Scientist: The target is an AsnC family transcriptional regulator from Rhizobium, possibly a single domain of it. The site spans a helix, a loop and a strand.

Target sequence: MHPIFVQLQCAPGKTYEVADAVYQTELVSELYSTSGEYDLMLKVYIQEGQDIGKFINDNIANIPGIVRSLTTLTFKAF

Starting nanobody: QVQLVESGGGSVQPGESLRLSCQASGRSLSFFFMAWYRQAPGKQRELVARIYIDGSTKYGDSAWGRFTISRDNTRNTVYLQMTSLNVEDTAVYYCNGILFEGGIISRSNDYWGRGTQVTVSS

A model of the two together, with the target as the first chain:
Amino acid sequence: MHPIFVQLQCAPGKTYEVADAVYQTELVSELYSTSGEYDLMLKVYIQEGQDIGKFINDNIANIPGIVRSLTTLTFKAF
Amino acid sequence: QVQLVESGGGSVQPGESLRLSCQASGRSLSFFFMAWYRQAPGKQRELVARIYIDGSTKYGDSAWGRFTISRDNTRNTVYLQMTSLNVEDTAVYYCNGILFEGGIISRSNDYWGRGTQVTVSS
Repeated sequence: MHPIFVQLQCAPGKTYEVADAVYQTELVSELYSTSGEYDLMLKVYIQEGQDIGKFINDNIANIPGIVRSLTTLTFKAF
Repeated sequence: QVQLVESGGGSVQPGESLRLSCQASGRSLSFFFMAWYRQAPGKQRELVARIYIDGSTKYGDSAWGRFTISRDNTRNTVYLQMTSLNVEDTAVYYCNGILFEGGIISRSNDYWGRGTQVTVSS
């Protein structure tokens, strides 16, 4: 398993509700509030060979209150 | 160590009101997403109400319009004001807190009280 990072932009006033829903998935290891264009940063562990796009669409992107997301893939942990 | 202790449960008649309290110790509630859950005999635990760090709230379908969650950070206490109680509200009510600290989500940051019994019968 290796980590990927997902940033979420939330609708105005929805950041805590989205954070709560993210927490309740039990699929996310770290969750931060952030400044800038995005409101939340998620650290997610992915199994080798897993369809990352399907995983995100099925479990994260469908949460009400998300305006857009950015997934950052990783190749090596140092 | 964080502990959550519920109180205020008891037996009441249909149509009456009851206020539950959840006293926290070990950490300020200002860093928690707080909630009330309930579990009736033979049923799964269900969300009653949740209150977020900014004071905004969310209610489960069974509680909407009749119950109010609130908190008092100076007393480190969360409340559930229940009105228009009926027999279907009979359950053990649990206080739940998710510690939102340092950005790390861990199941060890999910705290539960032991519950307080609410019984509605004529």

Colleague: Numbering is sequential along each chain, with no antibody scheme, and all mutations are in the binder. Every structure and binding effect here is computed, not measured.

Scientist: The first trial changes arginine 50 to leucine, in CDR2. Does predicted binding increase, decrease or stay unchanged?

Colleague: It decreases. Arg50 forms a salt bridge with the target's Asp20, and the variant has no reliable pose. Leucine cannot pair with a carboxylate, which probably explains the loss.

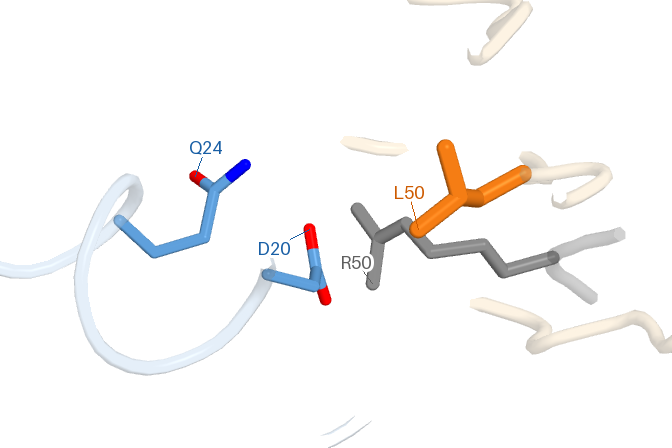
Arginine 50 to leucine near target Asp20 and Gln24, with the old side chain gray, the new one orange and target residues blue. Throughout, dashed lines are the polar contacts of just the one model drawn; the discussion ignores those that don't recur across predictions.

Scientist: If CDR2's aspartate 54 goes to phenylalanine, would binding suffer?

Colleague: Yes, it is predicted to. Asp54 rests against the target's Tyr16. A ring could in principle stack there, but no dependable pose emerges, and the contacts don't say why.

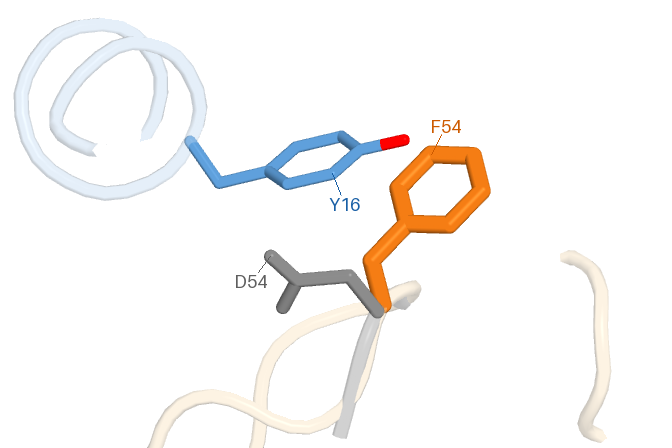
Aspartate 54 to phenylalanine, overlaid on the earlier pose beside target Tyr16.

Scientist: Take tyrosine 52 to phenylalanine in CDR2, with phenylalanine 100 to leucine and arginine 107 to lysine in CDR3. Weaker than the baseline, or stronger?

Colleague: Weaker, the prediction says, with an uncertain pose. Tyr52 touches target Tyr16 and Glu17 and hydrogen-bonds to Asp20. Phe100 meets target Leu31, and Arg107 pairs with target Glu26. Losing a hydroxyl, a ring or a guanidinium could each matter, but the trial can't separate them.

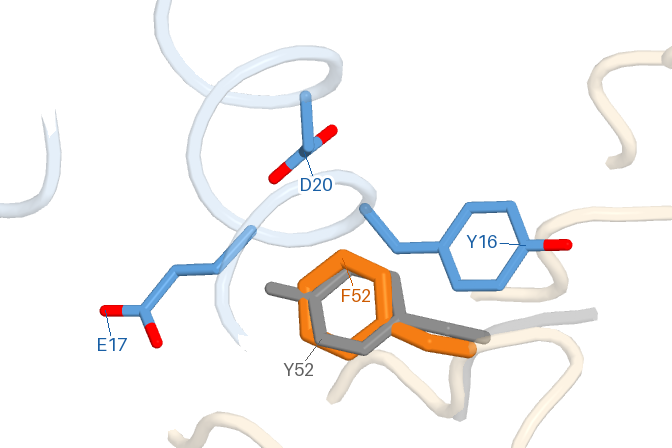
Tyrosine 52 to phenylalanine near target Tyr16, Glu17 and Asp20.

Scientist: Is binding impaired by phenylalanine 33 to leucine, in CDR1?

Colleague: Yes, in the model, which cannot place the variant with confidence. Phe33 lies against target Tyr16 and Asp20, and leucine may be a poor stand-in for its flat face.

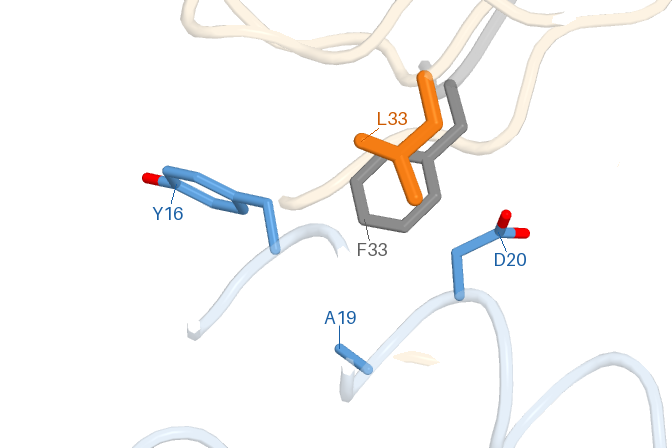
Phenylalanine 33 to leucine near target Tyr16, Ala19 and Asp20.

Scientist: Does isoleucine 98 to tyrosine, in CDR3, make the binder less effective?

Colleague: No, it is predicted to be more effective, and becomes the baseline. Ile98 only packs against target Tyr23. Tyrosine keeps that contact and adds a hydrogen bond to target Asp20, a plausible source of the gain. The binder's Phe100 also picks up target Ala19.

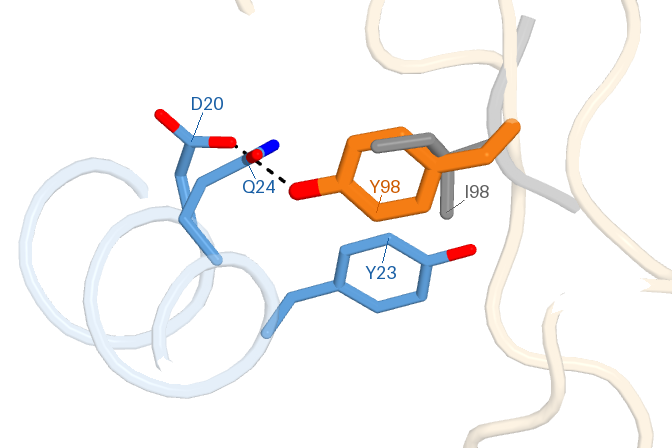
Isoleucine 98 to tyrosine near target Asp20, Tyr23 and Gln24.

Scientist: How would you classify the effect of phenylalanine 31 to aspartate, tyrosine 98 to tryptophan and serine 106 to arginine together?

Colleague: A large predicted decrease, with no trustworthy pose. Phe31, in CDR1, has no steady target contact, and Ser106, in CDR3, only grazes target Tyr23. Tyr98 has the most contact to lose, though this trial alone cannot assign blame.

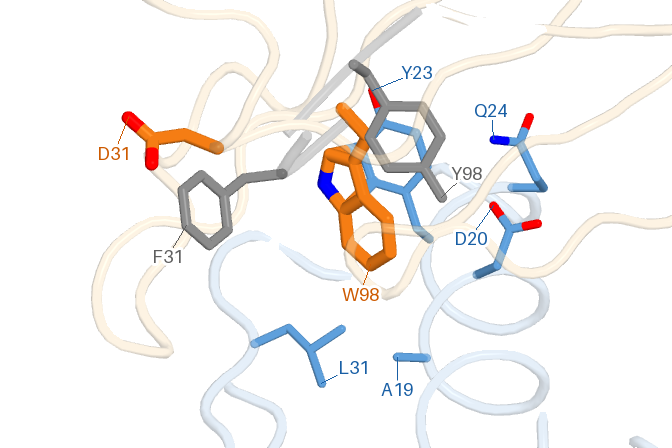
Tyrosine 98 to tryptophan and phenylalanine 31 to aspartate, with target Asp20, Tyr23 and Leu31.

Scientist: Would binding suffer with phenylalanine 33 to valine, phenylalanine 100 to leucine and, also in CDR3, glycine 103 to asparagine?

Colleague: Yes, severely, by the prediction, and the pose is unresolved. The mutations remove the ring against target Tyr16 and Asp20 and the ring against Ala19, Tyr23 and Leu31. They also add a side chain where Gly103 bonds backbone to backbone with target Leu31. Any of these could contribute.

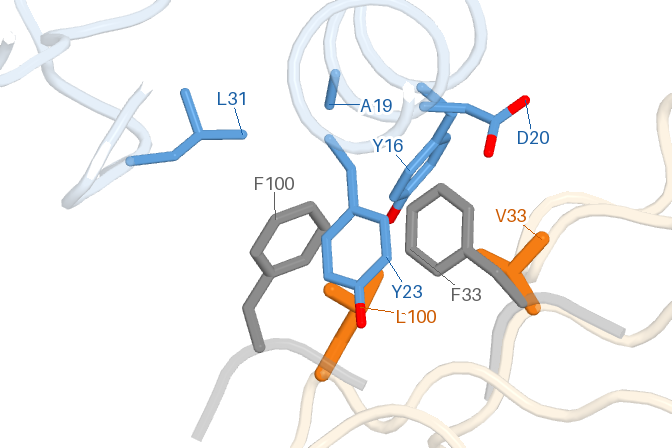
Phenylalanine 100 to leucine and phenylalanine 33 to valine, overlaid on the earlier pose near target Tyr16, Asp20 and Leu31.

Scientist: And tyrosine 98 to tryptophan alone: weaker or stronger?

Colleague: Much weaker, most likely, with no convincing pose. It could account for the drop in the earlier triple by itself. In this background, the larger ring may not fit between target Asp20 and Tyr23, and it lacks tyrosine's hydroxyl.

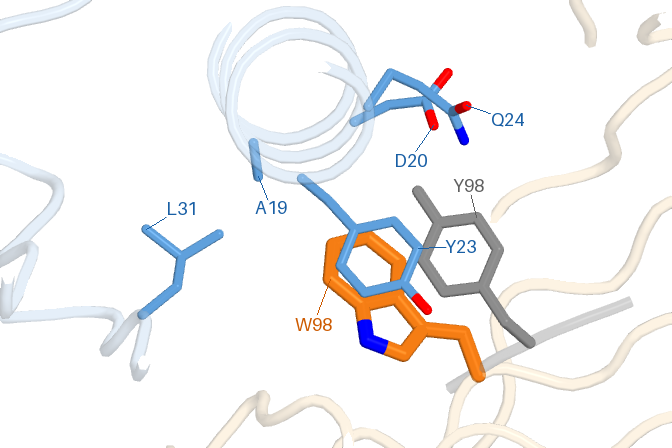
Tyrosine 98 to tryptophan near target Asp20, Tyr23 and Gln24.

Scientist: Is binding impaired by combining tyrosine 52 to leucine, tyrosine 98 to tryptophan and CDR3's isoleucine 105 to leucine?

Colleague: Not at all; predicted binding is enhanced, and this becomes the baseline. Leu52 keeps contact with target Glu17 and Asp20. Trp98 gives up the hydrogen bond but lies across target Asp20, Tyr23 and Gln24, while the binder's Lys58 gains a salt bridge to Asp20.

CDR3 also shifts along the target strand. Position 105 still packs against Tyr23 and Leu31, but its backbone bond moves from Ser29 to Leu31, and Gly103's moves from Leu31 to Ser33. The binder's Phe100 trades target Ala19 for Tyr16. One or both leucines may let the tryptophan fit, though neither is isolated.

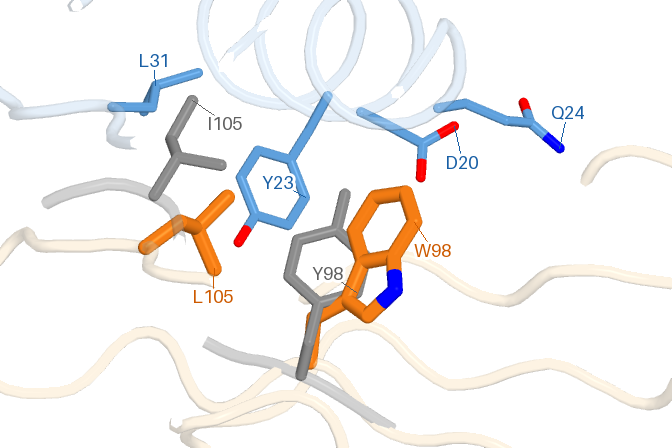
Isoleucine 105 to leucine and tyrosine 98 to tryptophan near target Asp20, Tyr23, Gln24 and Leu31, with the old binder overlaid on the new pose.

Scientist: Does phenylalanine 33 to tyrosine make the binder less effective?

Colleague: Yes, far less in the model, and no firm pose remains. The ring against target Tyr16 and Asp20 may have no room for a hydroxyl. Since leucine also loses, the position seems to need a close fit.

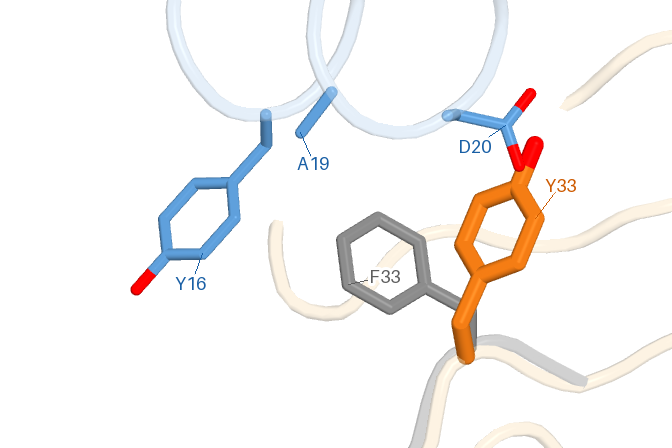
Phenylalanine 33 to tyrosine, overlaid on the earlier pose near target Tyr16, Ala19 and Asp20.

Scientist: What is the effect of returning tryptophan 98 to isoleucine?

Colleague: Predicted binding decreases. Isoleucine keeps target Tyr23 but loses Asp20 and Gln24. The binder's Arg107 gains target Glu26 but loses its bond to Val28's backbone. With the leucines in place, the broad ring apparently covers the helix better.

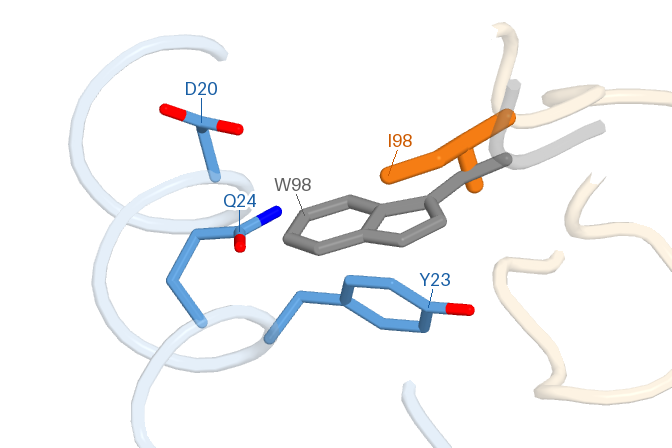
Tryptophan 98 to isoleucine near target Asp20, Tyr23 and Gln24.

Scientist: Would binding suffer from glycine 103 to leucine?

Colleague: Yes, heavily, according to the prediction, which finds no secure pose. Gly103's backbone hydrogen-bonds to that of target Ser33. A side chain may crowd the strand or restrict the loop's shape.

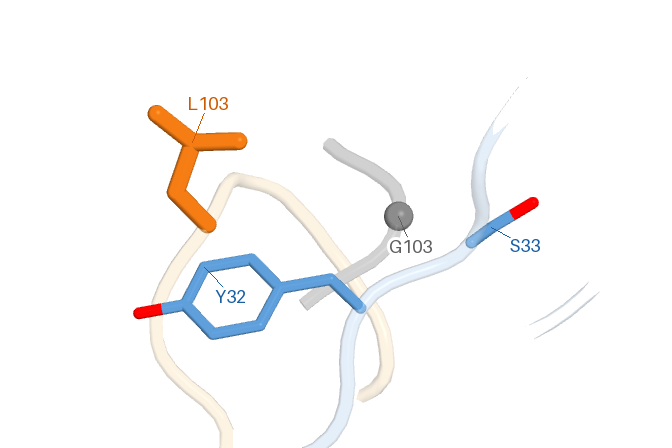
Glycine 103 to leucine, overlaid on the earlier pose near target Tyr32 and Ser33.

Scientist: Consider leucine 52 to aspartate, arginine 107 to phenylalanine and CDR3's aspartate 110 to glycine. Weaker or stronger?

Colleague: Much weaker is the expectation, with the pose in doubt. Asp52 would bring negative charge beside target Glu17 and Asp20. Phenylalanine cannot reproduce Arg107's side-chain bonds to the backbone of target Tyr23 and Val28. Asp110 only brushes that Tyr23. The individual effects are unknown.

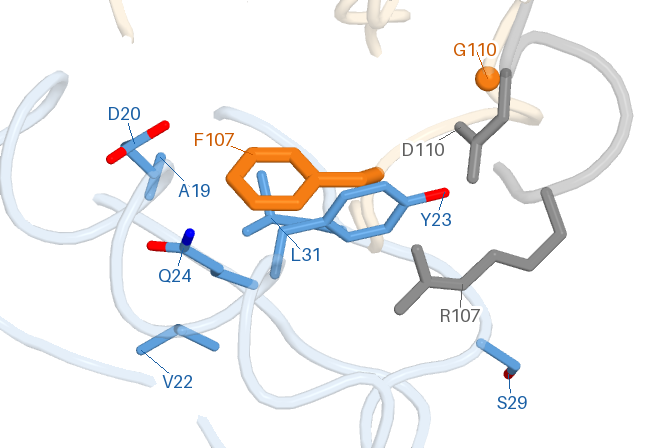
Arginine 107 to phenylalanine and aspartate 110 to glycine, overlaid on the earlier pose near target Tyr23, Gln24 and Ser29.

Scientist: Is binding impaired by phenylalanine 100 to asparagine?

Colleague: Yes, greatly, as modelled, and the variant has no reliable placement. Phe100 spans target Tyr16 and Leu31, a hydrophobic surface that a small polar amide probably covers poorly.

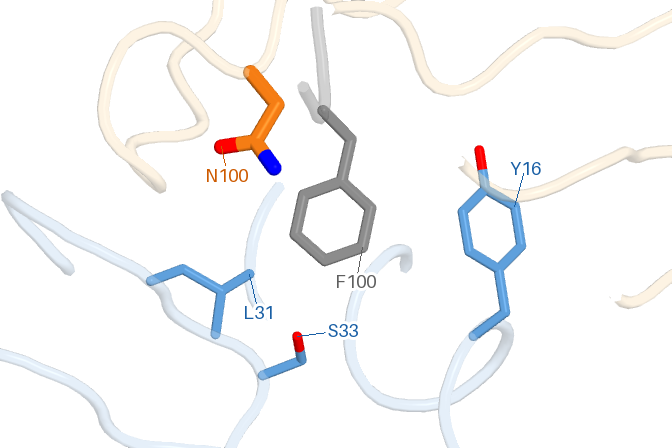
Phenylalanine 100 to asparagine near target Tyr16, Leu31 and Ser33.

Scientist: Do arginine 50 to threonine, leucine 52 to lysine and aspartate 110 to phenylalanine make the binder less effective?

Colleague: Yes, it is predicted to be far less effective, without a credible pose. Threonine forfeits the salt bridge to target Asp20, and lysine near Glu17 and Asp20 evidently doesn't rescue the combination. Phe110 adds bulk near target Tyr23. Losing Arg50 is a reasonable suspect, given the first trial, but isn't isolated here.

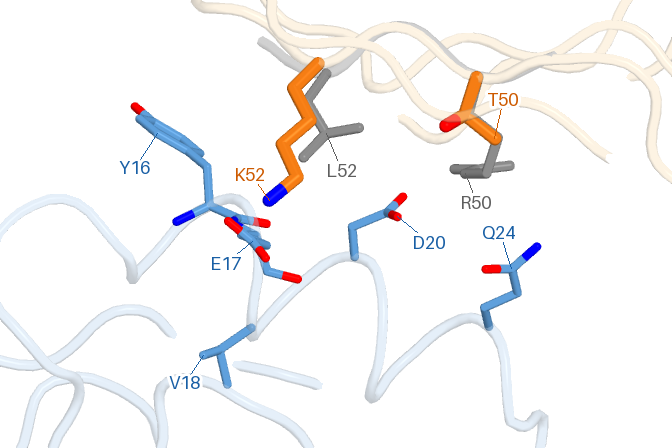
Leucine 52 to lysine and arginine 50 to threonine, overlaid on the earlier pose near target Glu17, Asp20 and Gln24.

Scientist: How would you classify serine 106 to arginine alone?

Colleague: Predicted binding increases, so it is carried forward. Both residues hydrogen-bond to target Tyr23 through their backbone, and the binder's Phe100 loses target Leu31, so the contacts don't explain the gain.

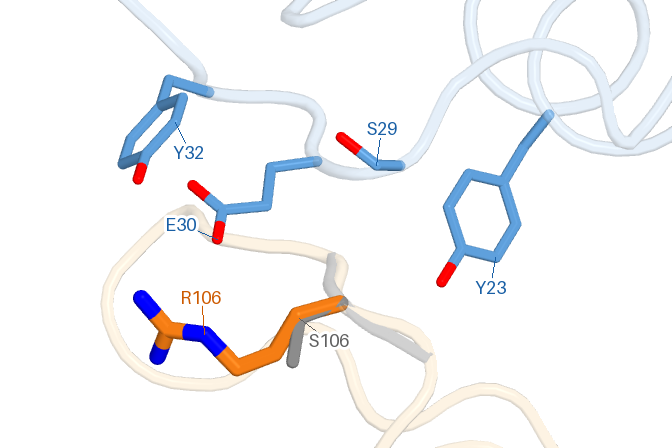
Serine 106 to arginine near target Tyr23, Ser29, Glu30 and Tyr32.

Scientist: Which design is best overall?

Colleague: That one, with Leu52, Trp98, Leu105 and Arg106. It is predicted to bind far better than the start, though its modelled interface is only moderately confident.

Final sequence: QVQLVESGGGSVQPGESLRLSCQASGRSLSFFFMAWYRQAPGKQRELVARILIDGSTKYGDSAWGRFTISRDNTRNTVYLQMTSLNVEDTAVYYCNGWLFEGGILRRSNDYWGRGTQVTVSS

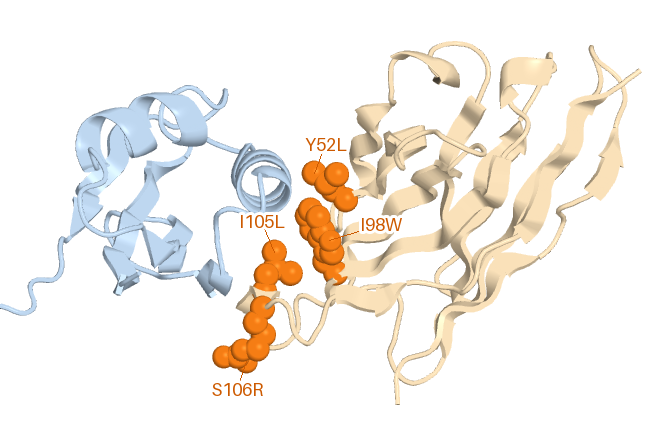
The final complex, with the target pale blue, the binder pale orange and side chains that differ from the start as orange spheres.

Scientist: So what does this target want from a binder?

Colleague: The predictions favor positive charge at target Asp20, supplied by binder Arg50 and Lys58, and phenylalanines at binder positions 33 and 100 against target Tyr16. They favor an aromatic at 98 over target Tyr23: tyrosine in the starting background, or tryptophan when accompanied by Leu52 and Leu105. In CDR3, Gly103 and Leu105 pair with the target strand and Arg107 bonds to target backbone, while arginine is preferred to serine at 106 for unclear reasons.

They disfavor removing Arg50's charge, making 33 smaller or larger, putting phenylalanine at 54, placing a small polar residue at 100, or adding bulk at 103.